# Editing a minibinder against a HEAT repeat protein

The surface this binder covered was a stretch of helices on a HEAT repeat domain-containing protein from Verrucomicrobiota. Phenylalanine, isoleucine, alanine and methionine side chains formed a greasy patch there, accompanied by charged residues, most of them acidic. The starting design, a 63-residue minibinder, met that surface mainly through its second helix.

Target sequence: MRISRQQKLWTAWGGCALLIAMLAIAYFSGHIQFMNPANALRSQAEPDRFDGLIYIANKGTEGRRWQYLVIQTLSNDPSPDIREMAVITLRELGKDAESMKCLRKCLATEKEAIVKEAIKDLLWQWQP

Starting binder: MSKEEKVAIVEELLEAAKILSETLNKLHPIAGGEAKKEIEEILAVLRQIYKNLFKLKGAIENE

Computed backbone of the complex, before any changes:
């Protein structure tokens, strides 16, 4: 009797805890995805740096908190593919004076045609 | 079709690419060696699809 009541209580608590855990997993799996784009952009692996830029671009204007990293990447990354993606990411962050300064500066020194054209296209879009 | 409707379609495609990437990244650590390589190859293609979808969005917005 007393053991039976405690077994019923433990079973009920166990069932509730499992259900809550399953709902939390489903909720976080479907709704919240986390990345540290600062760590991704420091990676020696180009795919990681690309994924960091995608994460920031997907944030849109909310990604402006990482603008300085995107600017550093455009200025310094050895890969033209990454530098082109950085221009695309600045576009997704929205028109901004610091981004425009960086784009004009980088246009003057950029060697890769694909990146130069991306910079020119964005500067043209952002002109009045 | 309006510019806003075209952009909305591209944003749906970006969301689909996001879901696929996230799902493949969850599968990658538990996959066997051969499956791991296939997943990595798919993710490389998805990165280029992402870049091209963002470029398409930009081109539509400049119309």

All structures and outcomes here came from computation, and none was measured in an experiment. Each round applied its edits to the binder that was the best design so far.

1. The first round combined E22→Q + Y50→M + F54→I. Binder E22 had touched target Q33, Y50 had leaned on target I54, and F54 had nestled among target A57, M85, I88 and E92. Predicted affinity was far lower. The binder shifted, its new isoleucine missed target M85, and its R47 traded a salt bridge with target D51 for others. Losing the aromatic rings may have spoiled the fit, but the edits could not be judged separately.

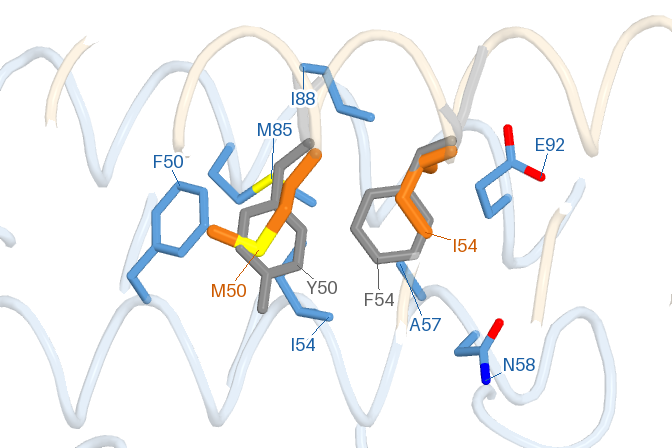
F54→I and Y50→M near target F50, I54, M85 and I88, with the old binder laid onto the new pose (old side chains gray, new ones orange, target residues blue). Each close-up shows one of several predicted models, with close polar atoms joined by dashes; the discussion ignores those that don't recur across predictions.

2. Next came R47→K + F54→Y. Binder R47 had lain against target P47 and F50 while forming a salt bridge with target D51, and binder F54 had covered the greasy patch. The pair came out far behind in the prediction. The model could not place this binder reliably, so there were no new contacts to interpret, even though both edits were chemically conservative.

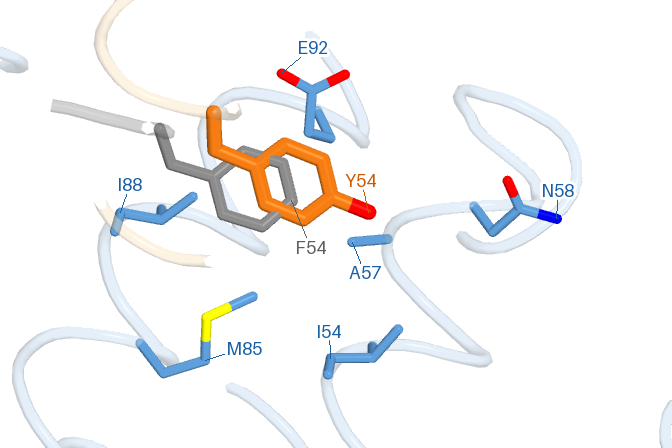
F54→Y beside target I54, A57, N58, M85, I88 and E92.

3. N25→Y changed a residue in the binder's first helix that had no steady contact with the target. Predicted affinity stayed about the same, and the edit was not kept. The tyrosine reached target D51 and hydrogen-bonded to it, and the pose shifted. A new hydrogen bond was evidently no guarantee of a net gain.

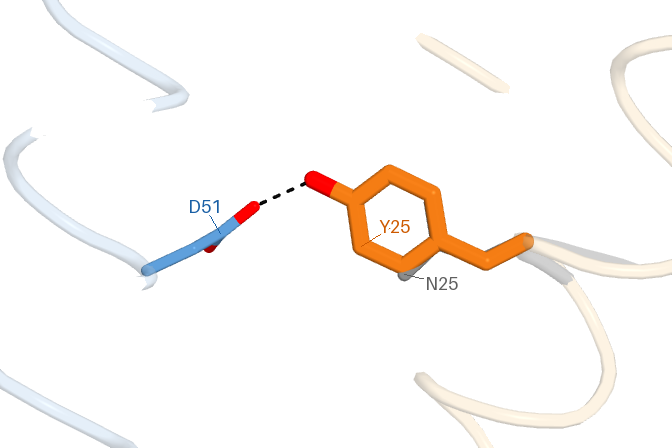
N25→Y and target D51, with the old binder laid onto the new pose.

4. F54→Y was then tried alone, adding a hydroxyl to the ring that touched target A57, M85, I88 and E92. The edit was computed to be unfavorable. Tyrosine kept those neighbors and added hydrogen bonds to target N58 and the backbone of target R91. Possibly these bonds did not repay the cost of pulling a hydroxyl out of water and into a largely nonpolar site.

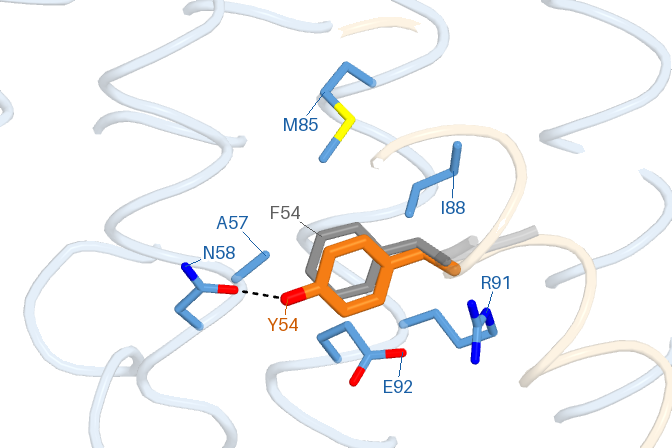
F54→Y among target A57, N58, M85, I88, R91 and E92.

5. F54→N replaced the same ring on the greasy patch with a small polar amide. By the model, this design was much less likely to bind. Asparagine retained only target I88, and binder K57 stopped resting against target E92, although the first helix picked up contacts elsewhere. The side chain was probably too short and too polar to cover the patch.

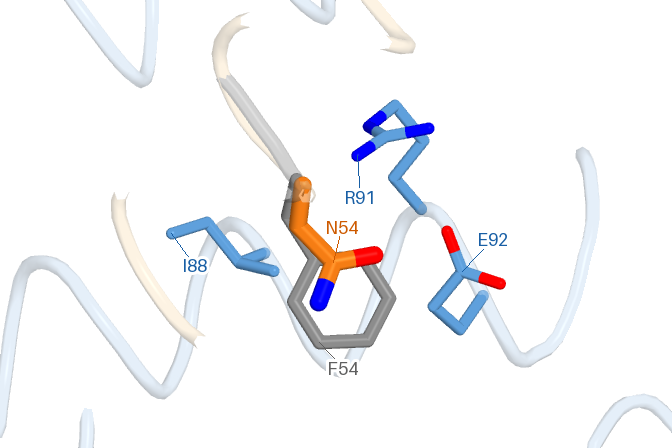
F54→N near target I88, R91 and E92, with the old binder laid onto the new pose.

6. This round joined R47→I + K55→Q + G58→E. Binder R47 had paired with target D51, K55 had paired with target E84 and touched target I88, and G58 had grazed target R91. The variant underperformed badly in silico. No dependable pose emerged. Removing two positive charges and adding a negative one plausibly suited this acidic surface poorly.

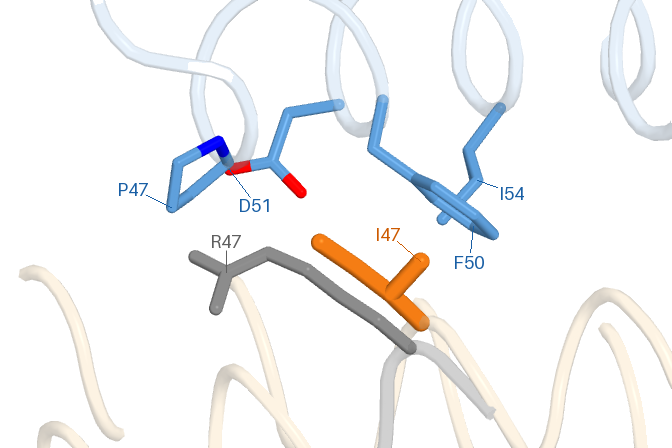
R47→I near target P47, F50, D51 and I54, with the variant laid onto the earlier design's pose.

7. R47→D reversed the charge of the residue that had bridged to target D51 and lain along target P47 and F50. Predicted affinity fell sharply, and the binder's placement became uncertain. As a lone edit, this showed that binder position 47 mattered in itself. Aspartate would be expected to repel target D51, and it lacks the long stem that lets arginine lie against nonpolar neighbors.

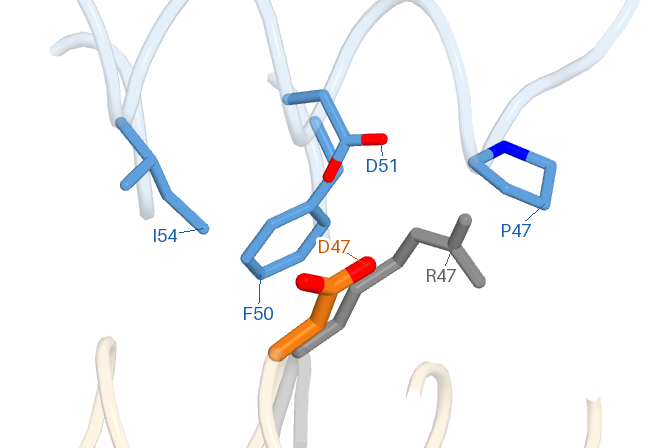
R47→D beside target P47, F50, D51 and I54.

8. R47→H + K57→L altered the binder's salt-bridge partners for target D51 and E92, respectively. The result came out far behind in the prediction. Histidine still touched target P47 and F50 and hydrogen-bonded to target D51, while leucine only brushed target E92. Binder Q48 also lost its hydrogen bond to target D81. The missing charge pairs were a likely cause, though their shares were unknown.

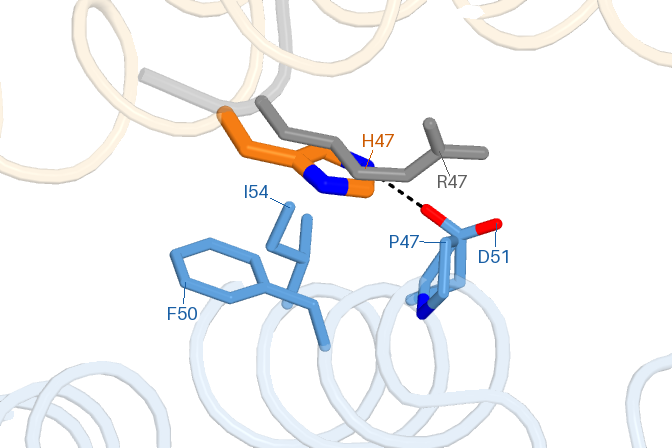
R47→H with target P47, F50, D51 and I54.

9. N25→Y + P29→A changed two first-helix residues, neither in steady contact with the target. The pair outperformed the starting design in silico, and both edits were carried forward. The tyrosine hydrogen-bonded to target D51, while the alanine found no lasting partner. Since N25→Y alone had made little difference, P29→A appeared to matter, by itself or together with the tyrosine. Proline disrupts helical hydrogen bonding, so replacing it may have let the helix settle.

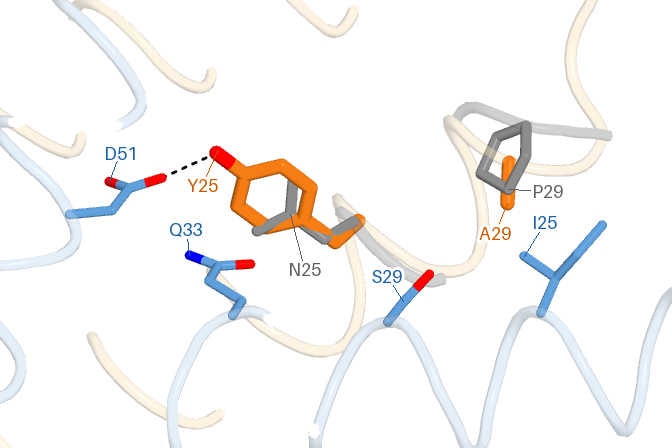
N25→Y and P29→A near target I25, S29, Q33 and D51, with the old binder laid onto the new pose.

10. A29→L + F54→H paired an edit at a position without steady contacts with another change to the ring on the greasy patch. The combination was computed to be strongly unfavorable. Leucine made no steady contact either. Histidine hydrogen-bonded to target E92 and the backbone of target R91 but let go of target A57 and M85, and binder Y25 lost its bond to target D51. As in round 4, polar bonds seemed a poor substitute for a plain hydrophobic ring, although the leucine could also have contributed.

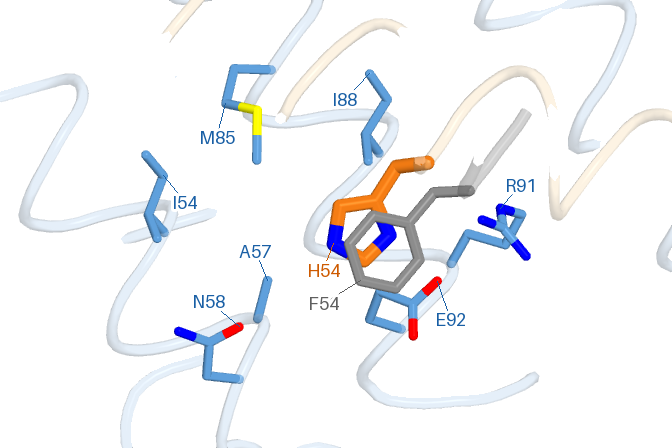
F54→H among target I54, A57, N58, M85, I88, R91 and E92.

11. K26→A trimmed a first-helix lysine that had no regular partner on the target. Predicted affinity was higher, and this became the best design so far. The alanine made no steady contact in this comparison, but binder E22 now lay against target H31 and hydrogen-bonded to the backbone of target H31 and I32. The benefit was probably indirect, with a small, helix-friendly residue letting its neighbor approach the target.

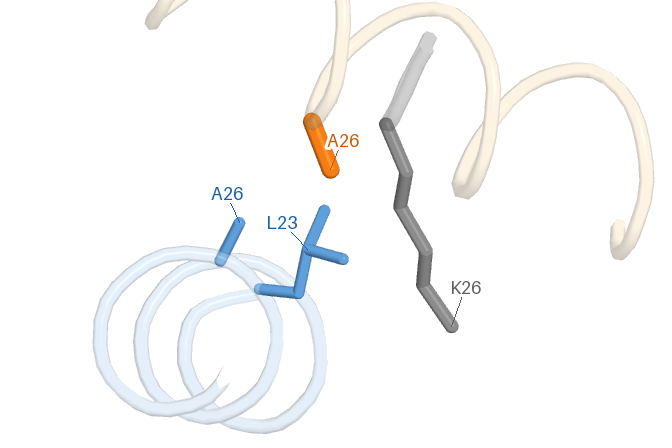
Binder K26→A near target L23 and A26.

12. S21→T added a methyl group to a first-helix serine that had only skimmed target I32. The design came out about level in the prediction, and the serine stayed. Threonine sat more fully against target I32, and binder Y50 gained a hydrogen bond to target N58. These extra contacts brought no clear benefit.

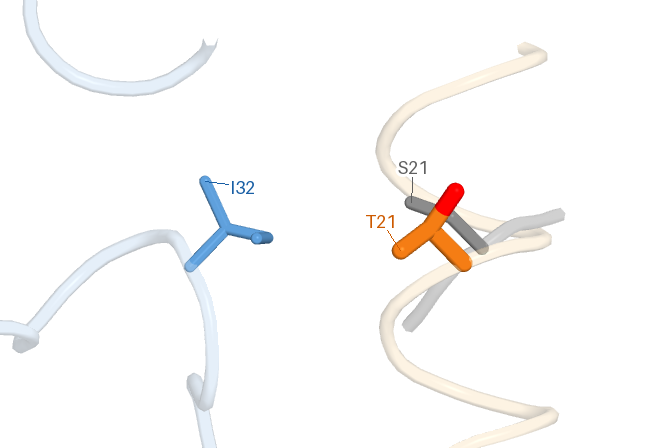
S21→T beside target I32.

13. V45→S + G58→A moved to the second helix, where V45 had no steady target contact and G58 had lightly met target R91. By the model, binding was about as likely as before, so neither edit was kept. Alanine rested against target R91, binder N62 gained a hydrogen bond to target Q125, and serine found no steady partner. The effects may have been small, or may have cancelled.

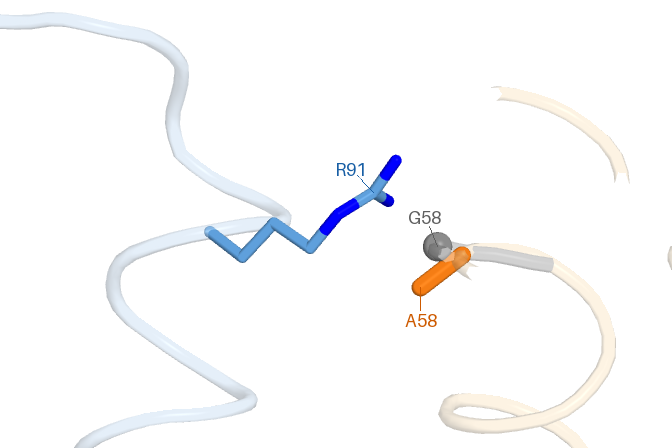
G58→A beside target R91.

14. In E11→L + S21→T + I30→V, all in the first helix, only the serine had been within reach of the target, just grazing its I32. Predicted affinity was essentially unchanged, and the best design so far stood. Threonine only grazed that residue too, leucine and valine made no lasting contacts, and binder Y50 again bonded to target N58. The interface had changed little, which fit the outcome.

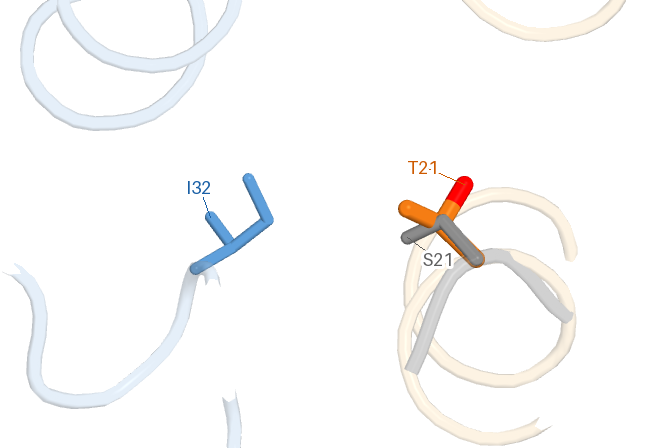
S21→T with target I32.

15. The next combination was I9→T + Y50→T + G58→A. Binder I9 had no steady contact, Y50 had leaned on target I54, and G58 had skimmed target R91. This design came out ahead in the prediction, and all three edits were carried forward. Binder T50 still touched target I54, which binder R47 now reached too, and binder A58 met target R91. Binder T9 had no steady partner, and binder E22 lost its bonds to the target backbone. A smaller residue at position 50 may have made room for the arginine, but no single edit could be credited.

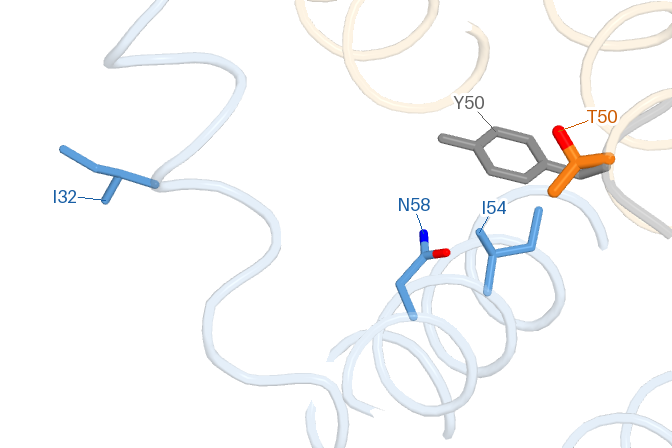
Y50→T near target I32, I54 and N58.

16. R47→L + T50→E + K55→L changed three second-helix residues. R47 had bridged to target D51 amid nonpolar contacts, T50 had touched target I54, and K55 had bridged to target E84 beside target I88. The variant underperformed by a wide margin in silico. The new side chains kept the nonpolar contacts, but the salt bridges vanished, as did the hydrogen bonds from binder Y25 and Q48 to target D51 and D81. Nonpolar contact apparently could not replace charge pairing, and the added glutamate may have been repelled by the acidic surface.

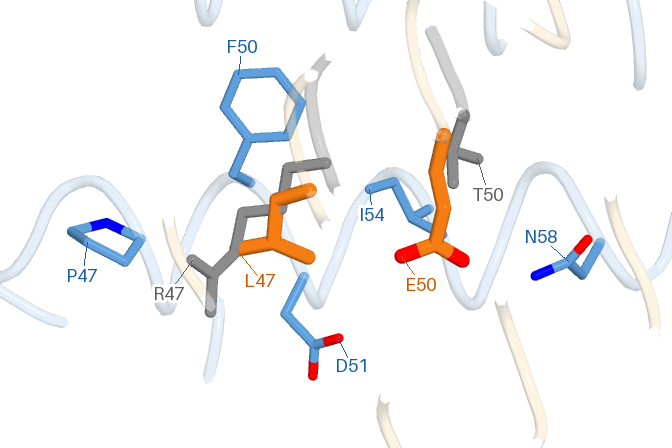
R47→L and T50→E near target P47, F50, D51, I54 and N58.

The best design overall came from round 15. It carried I9→T + N25→Y + K26→A + P29→A + Y50→T + G58→A, its interface was modelled with confidence, and its predicted affinity was far higher than that of the starting design.

Final binder: MSKEEKVATVEELLEAAKILSETLYALHAIAGGEAKKEIEEILAVLRQITKNLFKLKAAIENE

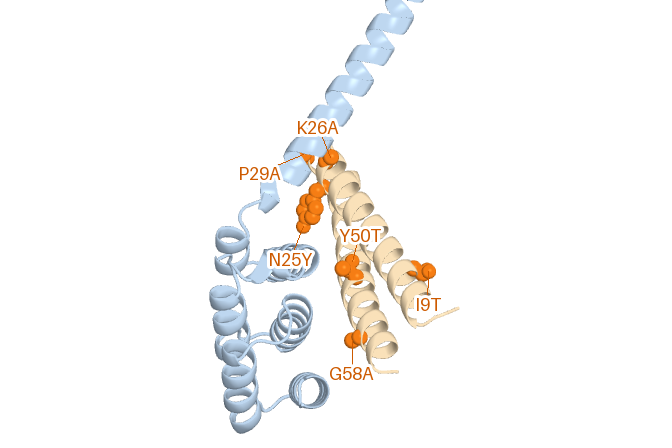
The whole final complex, with the target pale blue, the binder pale orange and the side chains that differ from the start as orange spheres.

Against this target, the predictions favored a second helix with a hydrophobic anchor and positive charges around it. At binder position 54, phenylalanine suited the patch formed by target A57, M85 and I88. Tyrosine and asparagine each did worse alone, as did the combinations containing isoleucine or histidine. At binder position 47, arginine offered both a charge for target D51 and a long stem for target P47, F50 and I54, and every design that replaced it fell far behind.

Binder K51, K55 and K57 paired with the target's acidic D81, E84 and E92, while binder Q48 bonded to target D81 and binder E61 to target R91. None of these was edited alone, so their individual value remained an inference. Binder position 50 did not need a large ring, since threonine served in the best design, alongside alanine at 58.

In the binder's first helix, the predictions favored alanine over lysine at 26 and over proline at 29, with tyrosine present at 25. In the final model, binder Y25 met target F34 and D51, binder A26 touched the target's own A26, and binder E22 bonded to target Y27 and H31. The changes to avoid, by the model, were making the anchor smaller or more polar, stripping positive charge from the second helix, and giving up nonpolar fit for extra hydrogen bonds.